Scientist: The target is a DUF559 domain-containing protein from the Terrabacteria group.

Target sequence: MKSKRIRGTTPGIIAAARRLRQNLTSAEKILWEALRNRQLDGLRFRCQHAVGSFVVDFYCAECRLAVEVDGEIHEQRVDYDTARTTKLQQFGLRVIRFRNQEVMTNLDKVLQQILKASREQI

Starting minibinder: MTLEEQFIELVDWAIENASKPVRKEFIYVIMKYLGDYDSEEADGNITISPEDLKEMVDELQAIVAAQ

The structures here are models, so every effect on binding is a prediction rather than a measurement.

The first trial makes two binder loop mutations, D to Q at position 36 and D to P at position 43. What happens?

Colleague: The pair ranks higher and becomes the incumbent. D36 forms salt bridges with target R21 and R46, whereas Q36 rests against target H49 and A50 and hydrogen-bonds to the A50 backbone. P43 meets target R18, where D43 has no steady partner. Neither mutation can take the credit alone.

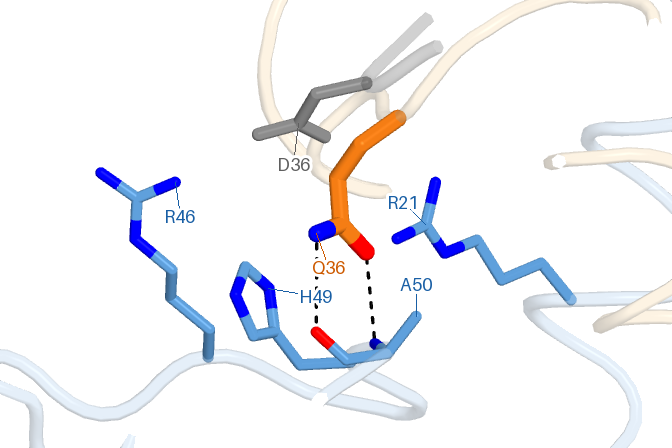
D to Q at position 36, with the old side chain gray, the new one orange, and target R21, R46, H49 and A50 blue. Here and below, any dashes link polar atoms that lie close in one sampled model; the text goes by what most predictions agree on, which may be fewer bonds.

Scientist: What about V to E at position 11, in helix 1?

Colleague: It ranks far lower. V11 touches target A16, and E11 reaches L20 as well, but placing a charge against these nonpolar residues is probably costly.

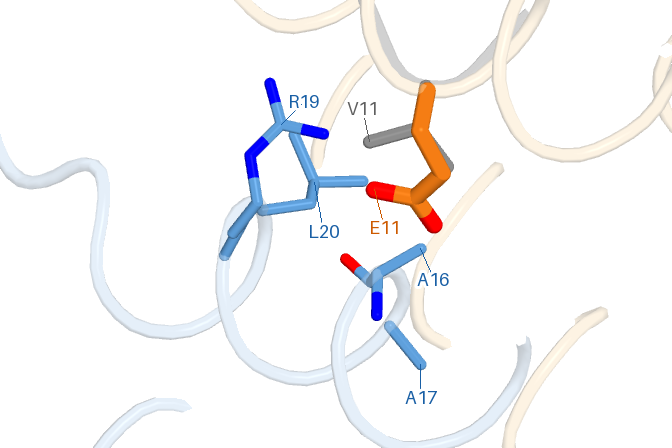
V to E at position 11, with target A16 and L20.

Scientist: And P to E at loop position 43?

Colleague: That is predicted to be neutral, so P43 stays. Its packing against target R18 becomes a salt bridge, apparently an even trade.

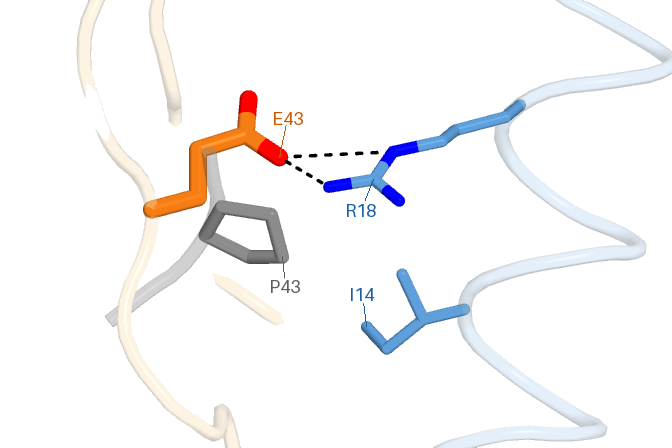
P to E at position 43, with target I14 and R18.

Scientist: How does F to Y at position 26, in helix 2, fare?

Colleague: It ranks level with the incumbent and is not kept. Either ring lies against target L20, and the hydroxyl adds no contact.

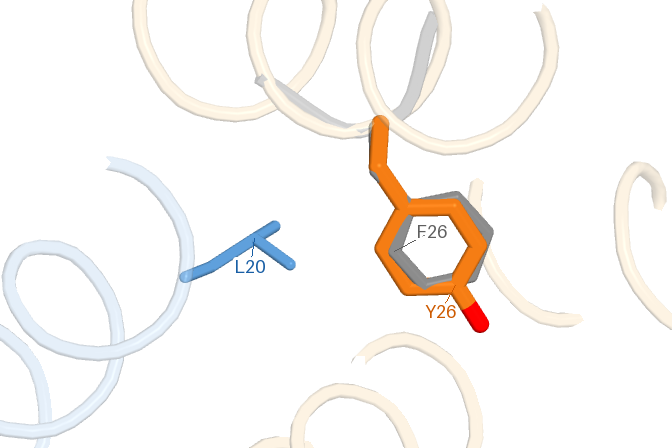
F to Y at position 26, beside target L20.

Scientist: Next come I to H at position 15, in helix 1, and Q to N at loop position 36.

Colleague: Together they underperform badly in silico. I15 touches target R19, L20 and N23, while H15 contacts only N23. The shorter N36 loses target H49 and A50. Reduced hydrophobic packing and shorter reach could both contribute.

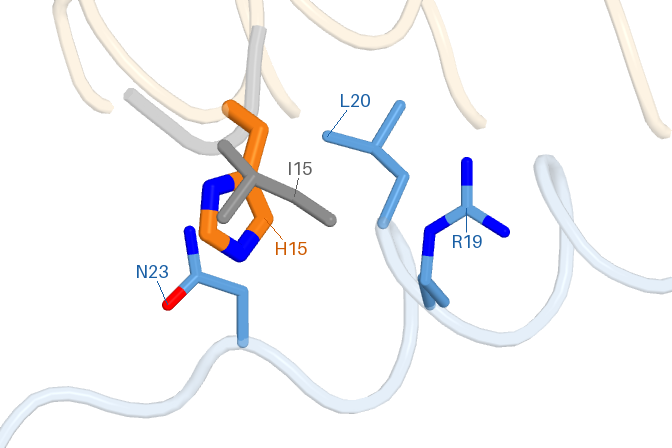
I to H at position 15, with target R19, L20 and N23.

Scientist: What does S to I at loop position 39 do?

Colleague: It outperforms the incumbent in silico and replaces it. S39 only grazes the target, but I39 nestles against target R21, Q22, W32 and C47, and its backbone hydrogen-bonds to Q22. The larger, nonpolar side chain plausibly fills space that serine leaves open. Binder E40 also gains a hydrogen bond to target W32.

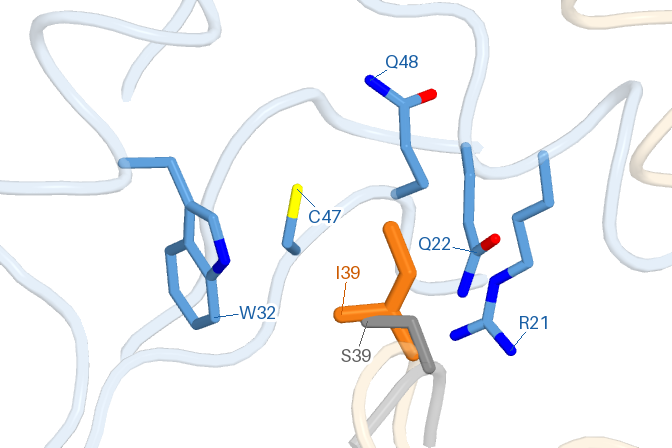
S to I at position 39, with target R21, Q22, W32 and C47.

Scientist: Back in helix 2, what about F to W at position 26?

Colleague: This mutation is predicted to be deleterious. W26 meets target L20 just as F26 does, so the contacts don't explain it. Since tyrosine is tolerated, the bulkier indole may fit less easily.

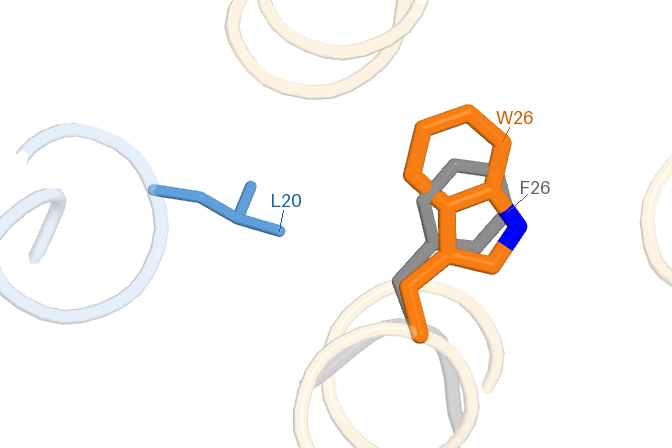
F to W at position 26, beside target L20.

Scientist: And N to D at loop position 45?

Colleague: The ranking hardly moves, and N45 remains. It only brushes target T9, and D45 finds no lasting partner.

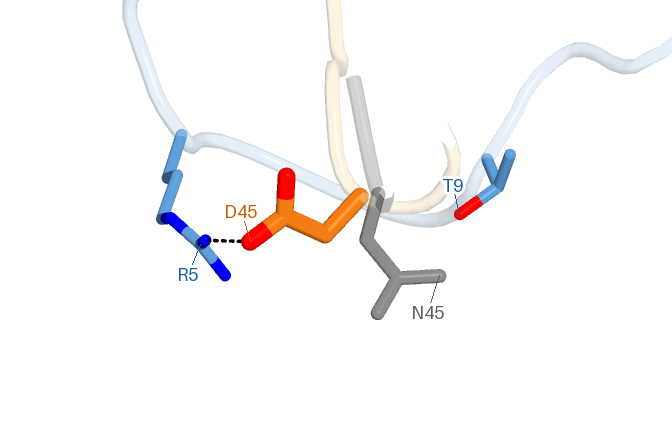
N to D at position 45, with target R5 and T9.

Scientist: What comes of F to Y at position 7, in helix 1?

Colleague: The prediction is neutral, so F7 stays. Y7 preserves the packing against target I13 and A16 and adds hydrogen bonds to the backbone of I13 and A17. These may only repay the cost of taking the hydroxyl out of water.

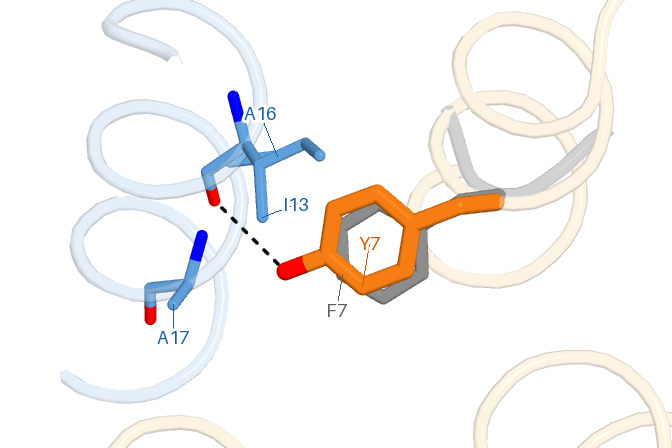
F to Y at position 7, with target I13, A16 and A17.

Scientist: Suppose M to R at position 31, in helix 2, comes with I to H at loop position 39.

Colleague: That design ranks far lower. Position 31 trades target R21 for A50 and the G52 backbone, while H39 holds none of isoleucine's contacts. Binder Q36 also loses its hydrogen bonds. Losing the I39 packing is a plausible cause, but this trial doesn't isolate it.

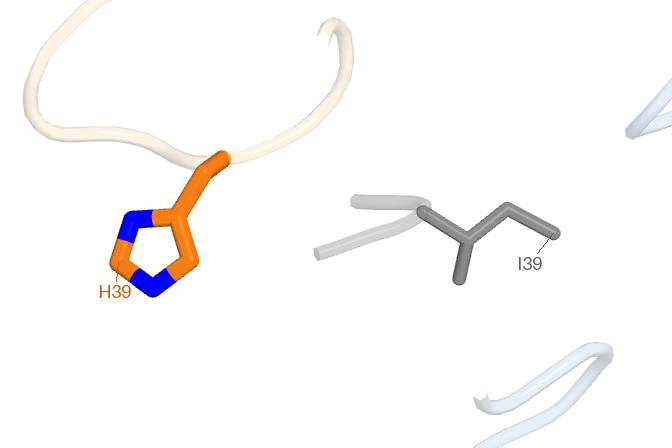
I to H at position 39, with the old binder overlaid on the new pose and no target residue near enough to draw.

Scientist: How about P to Y at position 21, in helix 2?

Colleague: It ranks about the same and isn't adopted. P21 skims target H74, R77 and Y80, whereas Y21 settles against Y80. Binder R23 loses its salt bridge to target E28, perhaps cancelling any gain.

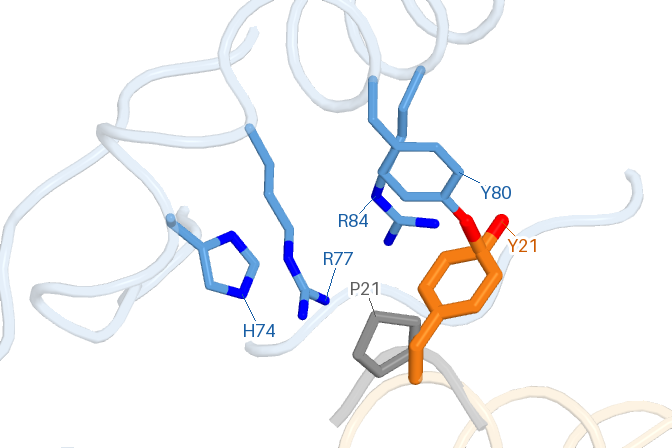
P to Y at position 21, with target H74, R77 and Y80.

Scientist: And A to S at position 14, in helix 1?

Colleague: It is predicted to be neutral, leaving A14 in place. Both small side chains scarcely reach target L20.

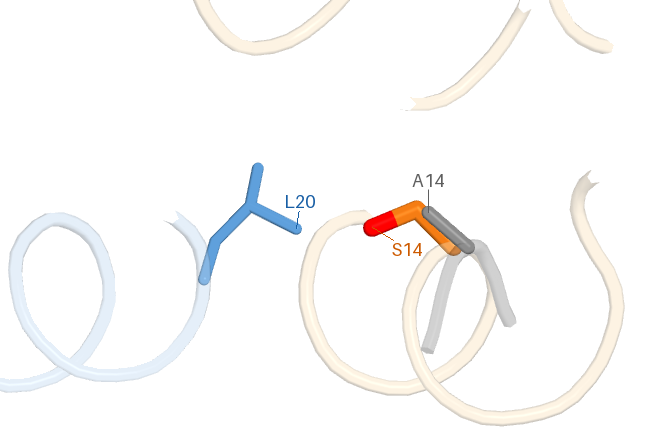
A to S at position 14, near target L20.

Scientist: What happens with M to V at position 31, in helix 2?

Colleague: The two perform alike in silico, and M31 is retained. Valine gives up the contact with target R21 and just grazes A50, suggesting that methionine's packing contributes little.

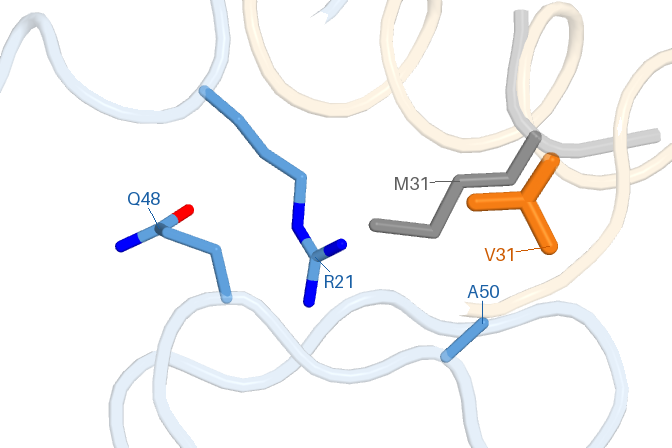
M to V at position 31, with target R21, Q48 and A50.

Scientist: In the same helix, what about K to F at position 20?

Colleague: It is predicted to be strongly deleterious. K20 makes salt bridges to target E28 and D57 and a hydrogen bond to the V69 backbone. F20 leans on target R77 and Y80 instead, which apparently cannot replace a positive charge at this acidic site.

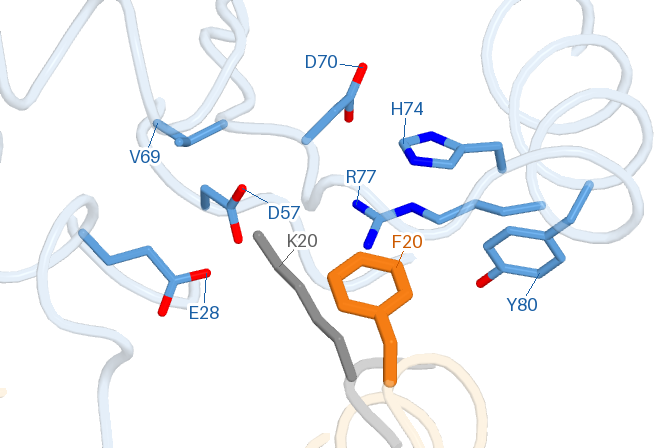
K to F at position 20, with target E28, D57, V69, R77 and Y80.

Scientist: Take two loop mutations, Q to H at position 36 and I to V at position 46.

Colleague: The combination ranks lower. H36 still hydrogen-bonds to target H49 but loses A50, and the smaller V46 largely withdraws from target I14. Either loss could matter.

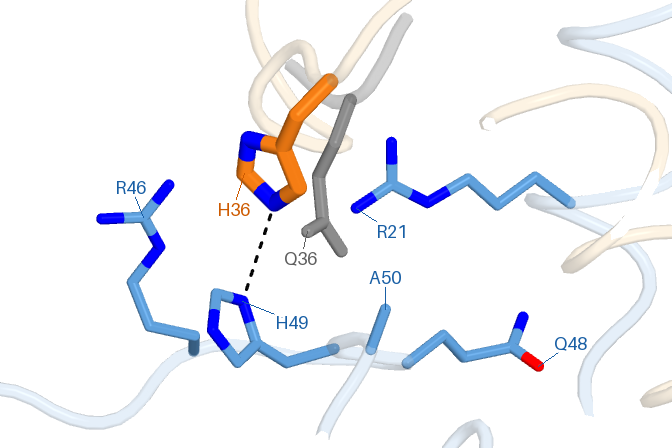
Q to H at position 36, with target H49 and A50.

Scientist: What is the effect of E to L at loop position 40?

Colleague: It underperforms in silico. E40 hydrogen-bonds to target W32 and pairs with R36. Leucine can do neither and lies against target R21 instead. Binder D38 also loses its salt bridge to target R44, so the glutamate may help position the surrounding loop.

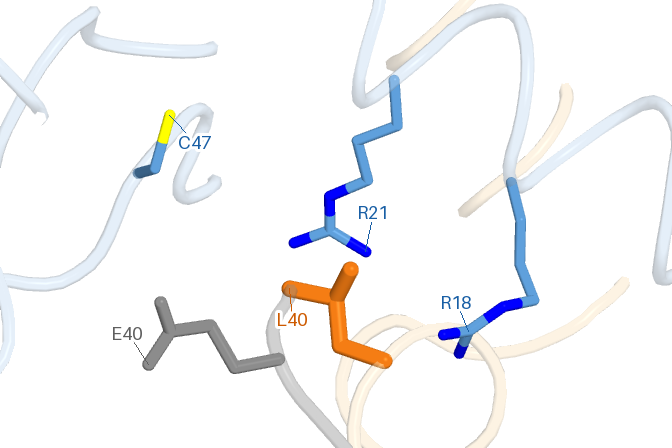
E to L at position 40, with the old binder overlaid on the new pose and target R18, R21 and C47.

Scientist: And Y to K at position 28, in helix 2, with E to Q at loop position 40?

Colleague: They rank lower than the incumbent. K28 loses most of tyrosine's contact with target S53, and Q40 leaves target W32 and R36 for a hydrogen bond to R44. That fits a preference for negative charge at position 40, though K28 may share the blame.

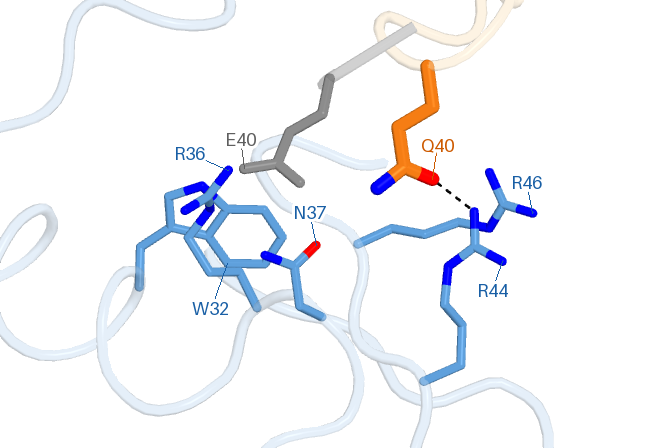
E to Q at position 40, with target W32, R36 and R44.

Scientist: What about K to T at position 20, in helix 2, plus S to F at loop position 49?

Colleague: This pair underperforms by a wide margin in silico. Unlike serine, F49 engages target R5, I6 and R7, but T20 loses target E28, D57 and V69. Given the result with F20, the missing lysine is the likelier cause.

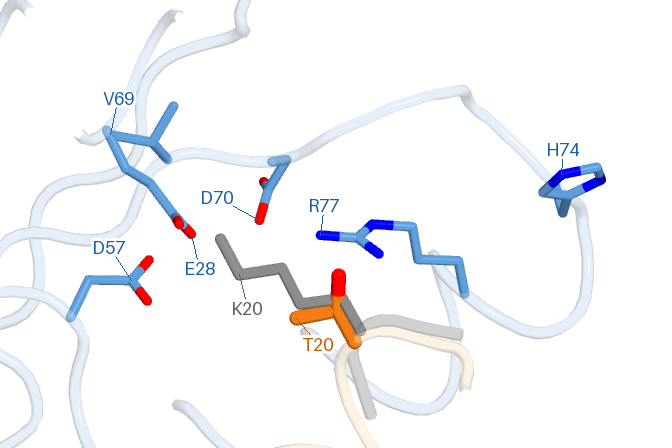
K to T at position 20, with target E28, D57 and V69.

Scientist: How does I to F at position 30, in helix 2, fare?

Colleague: It is predicted to be beneficial and is carried forward. I30 hardly reaches target A17 and L20, while F30 sits against both, probably covering this hydrophobic patch more fully. Binder F7 and A14 also gain contact with the patch, although binder I27 loses it.

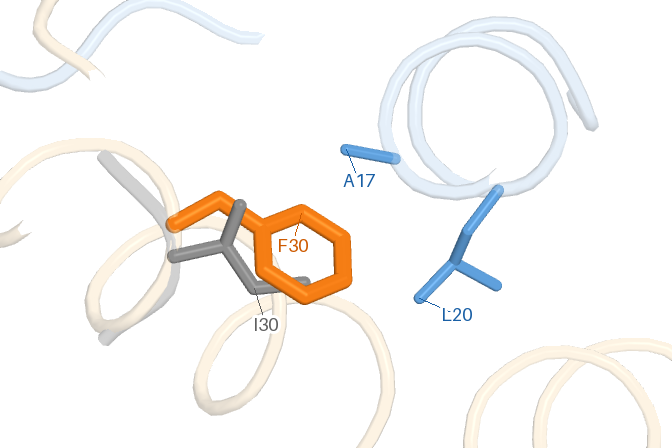
I to F at position 30, with target A17 and L20.

Scientist: Which design is best overall?

Colleague: The one carrying F30, Q36, I39 and P43, which ranks far higher than the start and has a confidently predicted interface.

Final sequence: MTLEEQFIELVDWAIENASKPVRKEFIYVFMKYLGQYDIEEAPGNITISPEDLKEMVDELQAIVAAQ

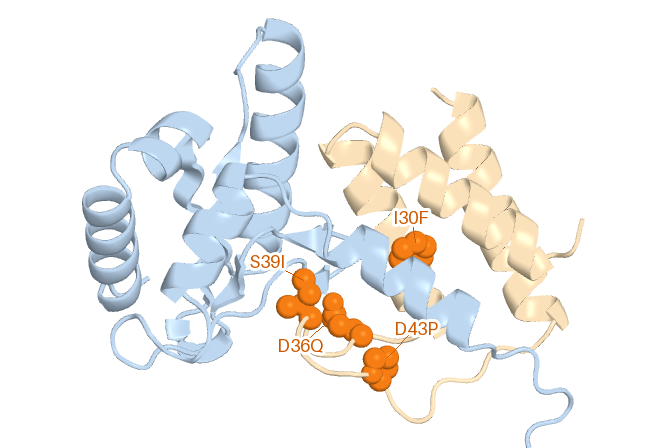
The final complex, with the target pale blue, the binder pale orange, and side chains that differ from the start as orange spheres.

Scientist: So what does this target want from a binder?

Colleague: The predictions favor nonpolar cover for target I13, A16, A17 and L20, supplied by binder F7, V11, I15, F26 and F30. They also favor positive charge facing target E28 and D57, from binder K20 alongside R23 and K24. In the binder's loop, they prefer hydrophobic I39 by target W32 and C47, and acidic E40 by target R36. Binder Q36 appears to suit target H49 and A50, though it never changes alone.

Some substitutions at binder positions 7, 14, 21, 26, 31, 43 and 45 are neutral, so an extra contact need not improve predicted binding. The models argue against glutamate at 11, tryptophan at 26, leucine at 40 and giving up the lysine at 20.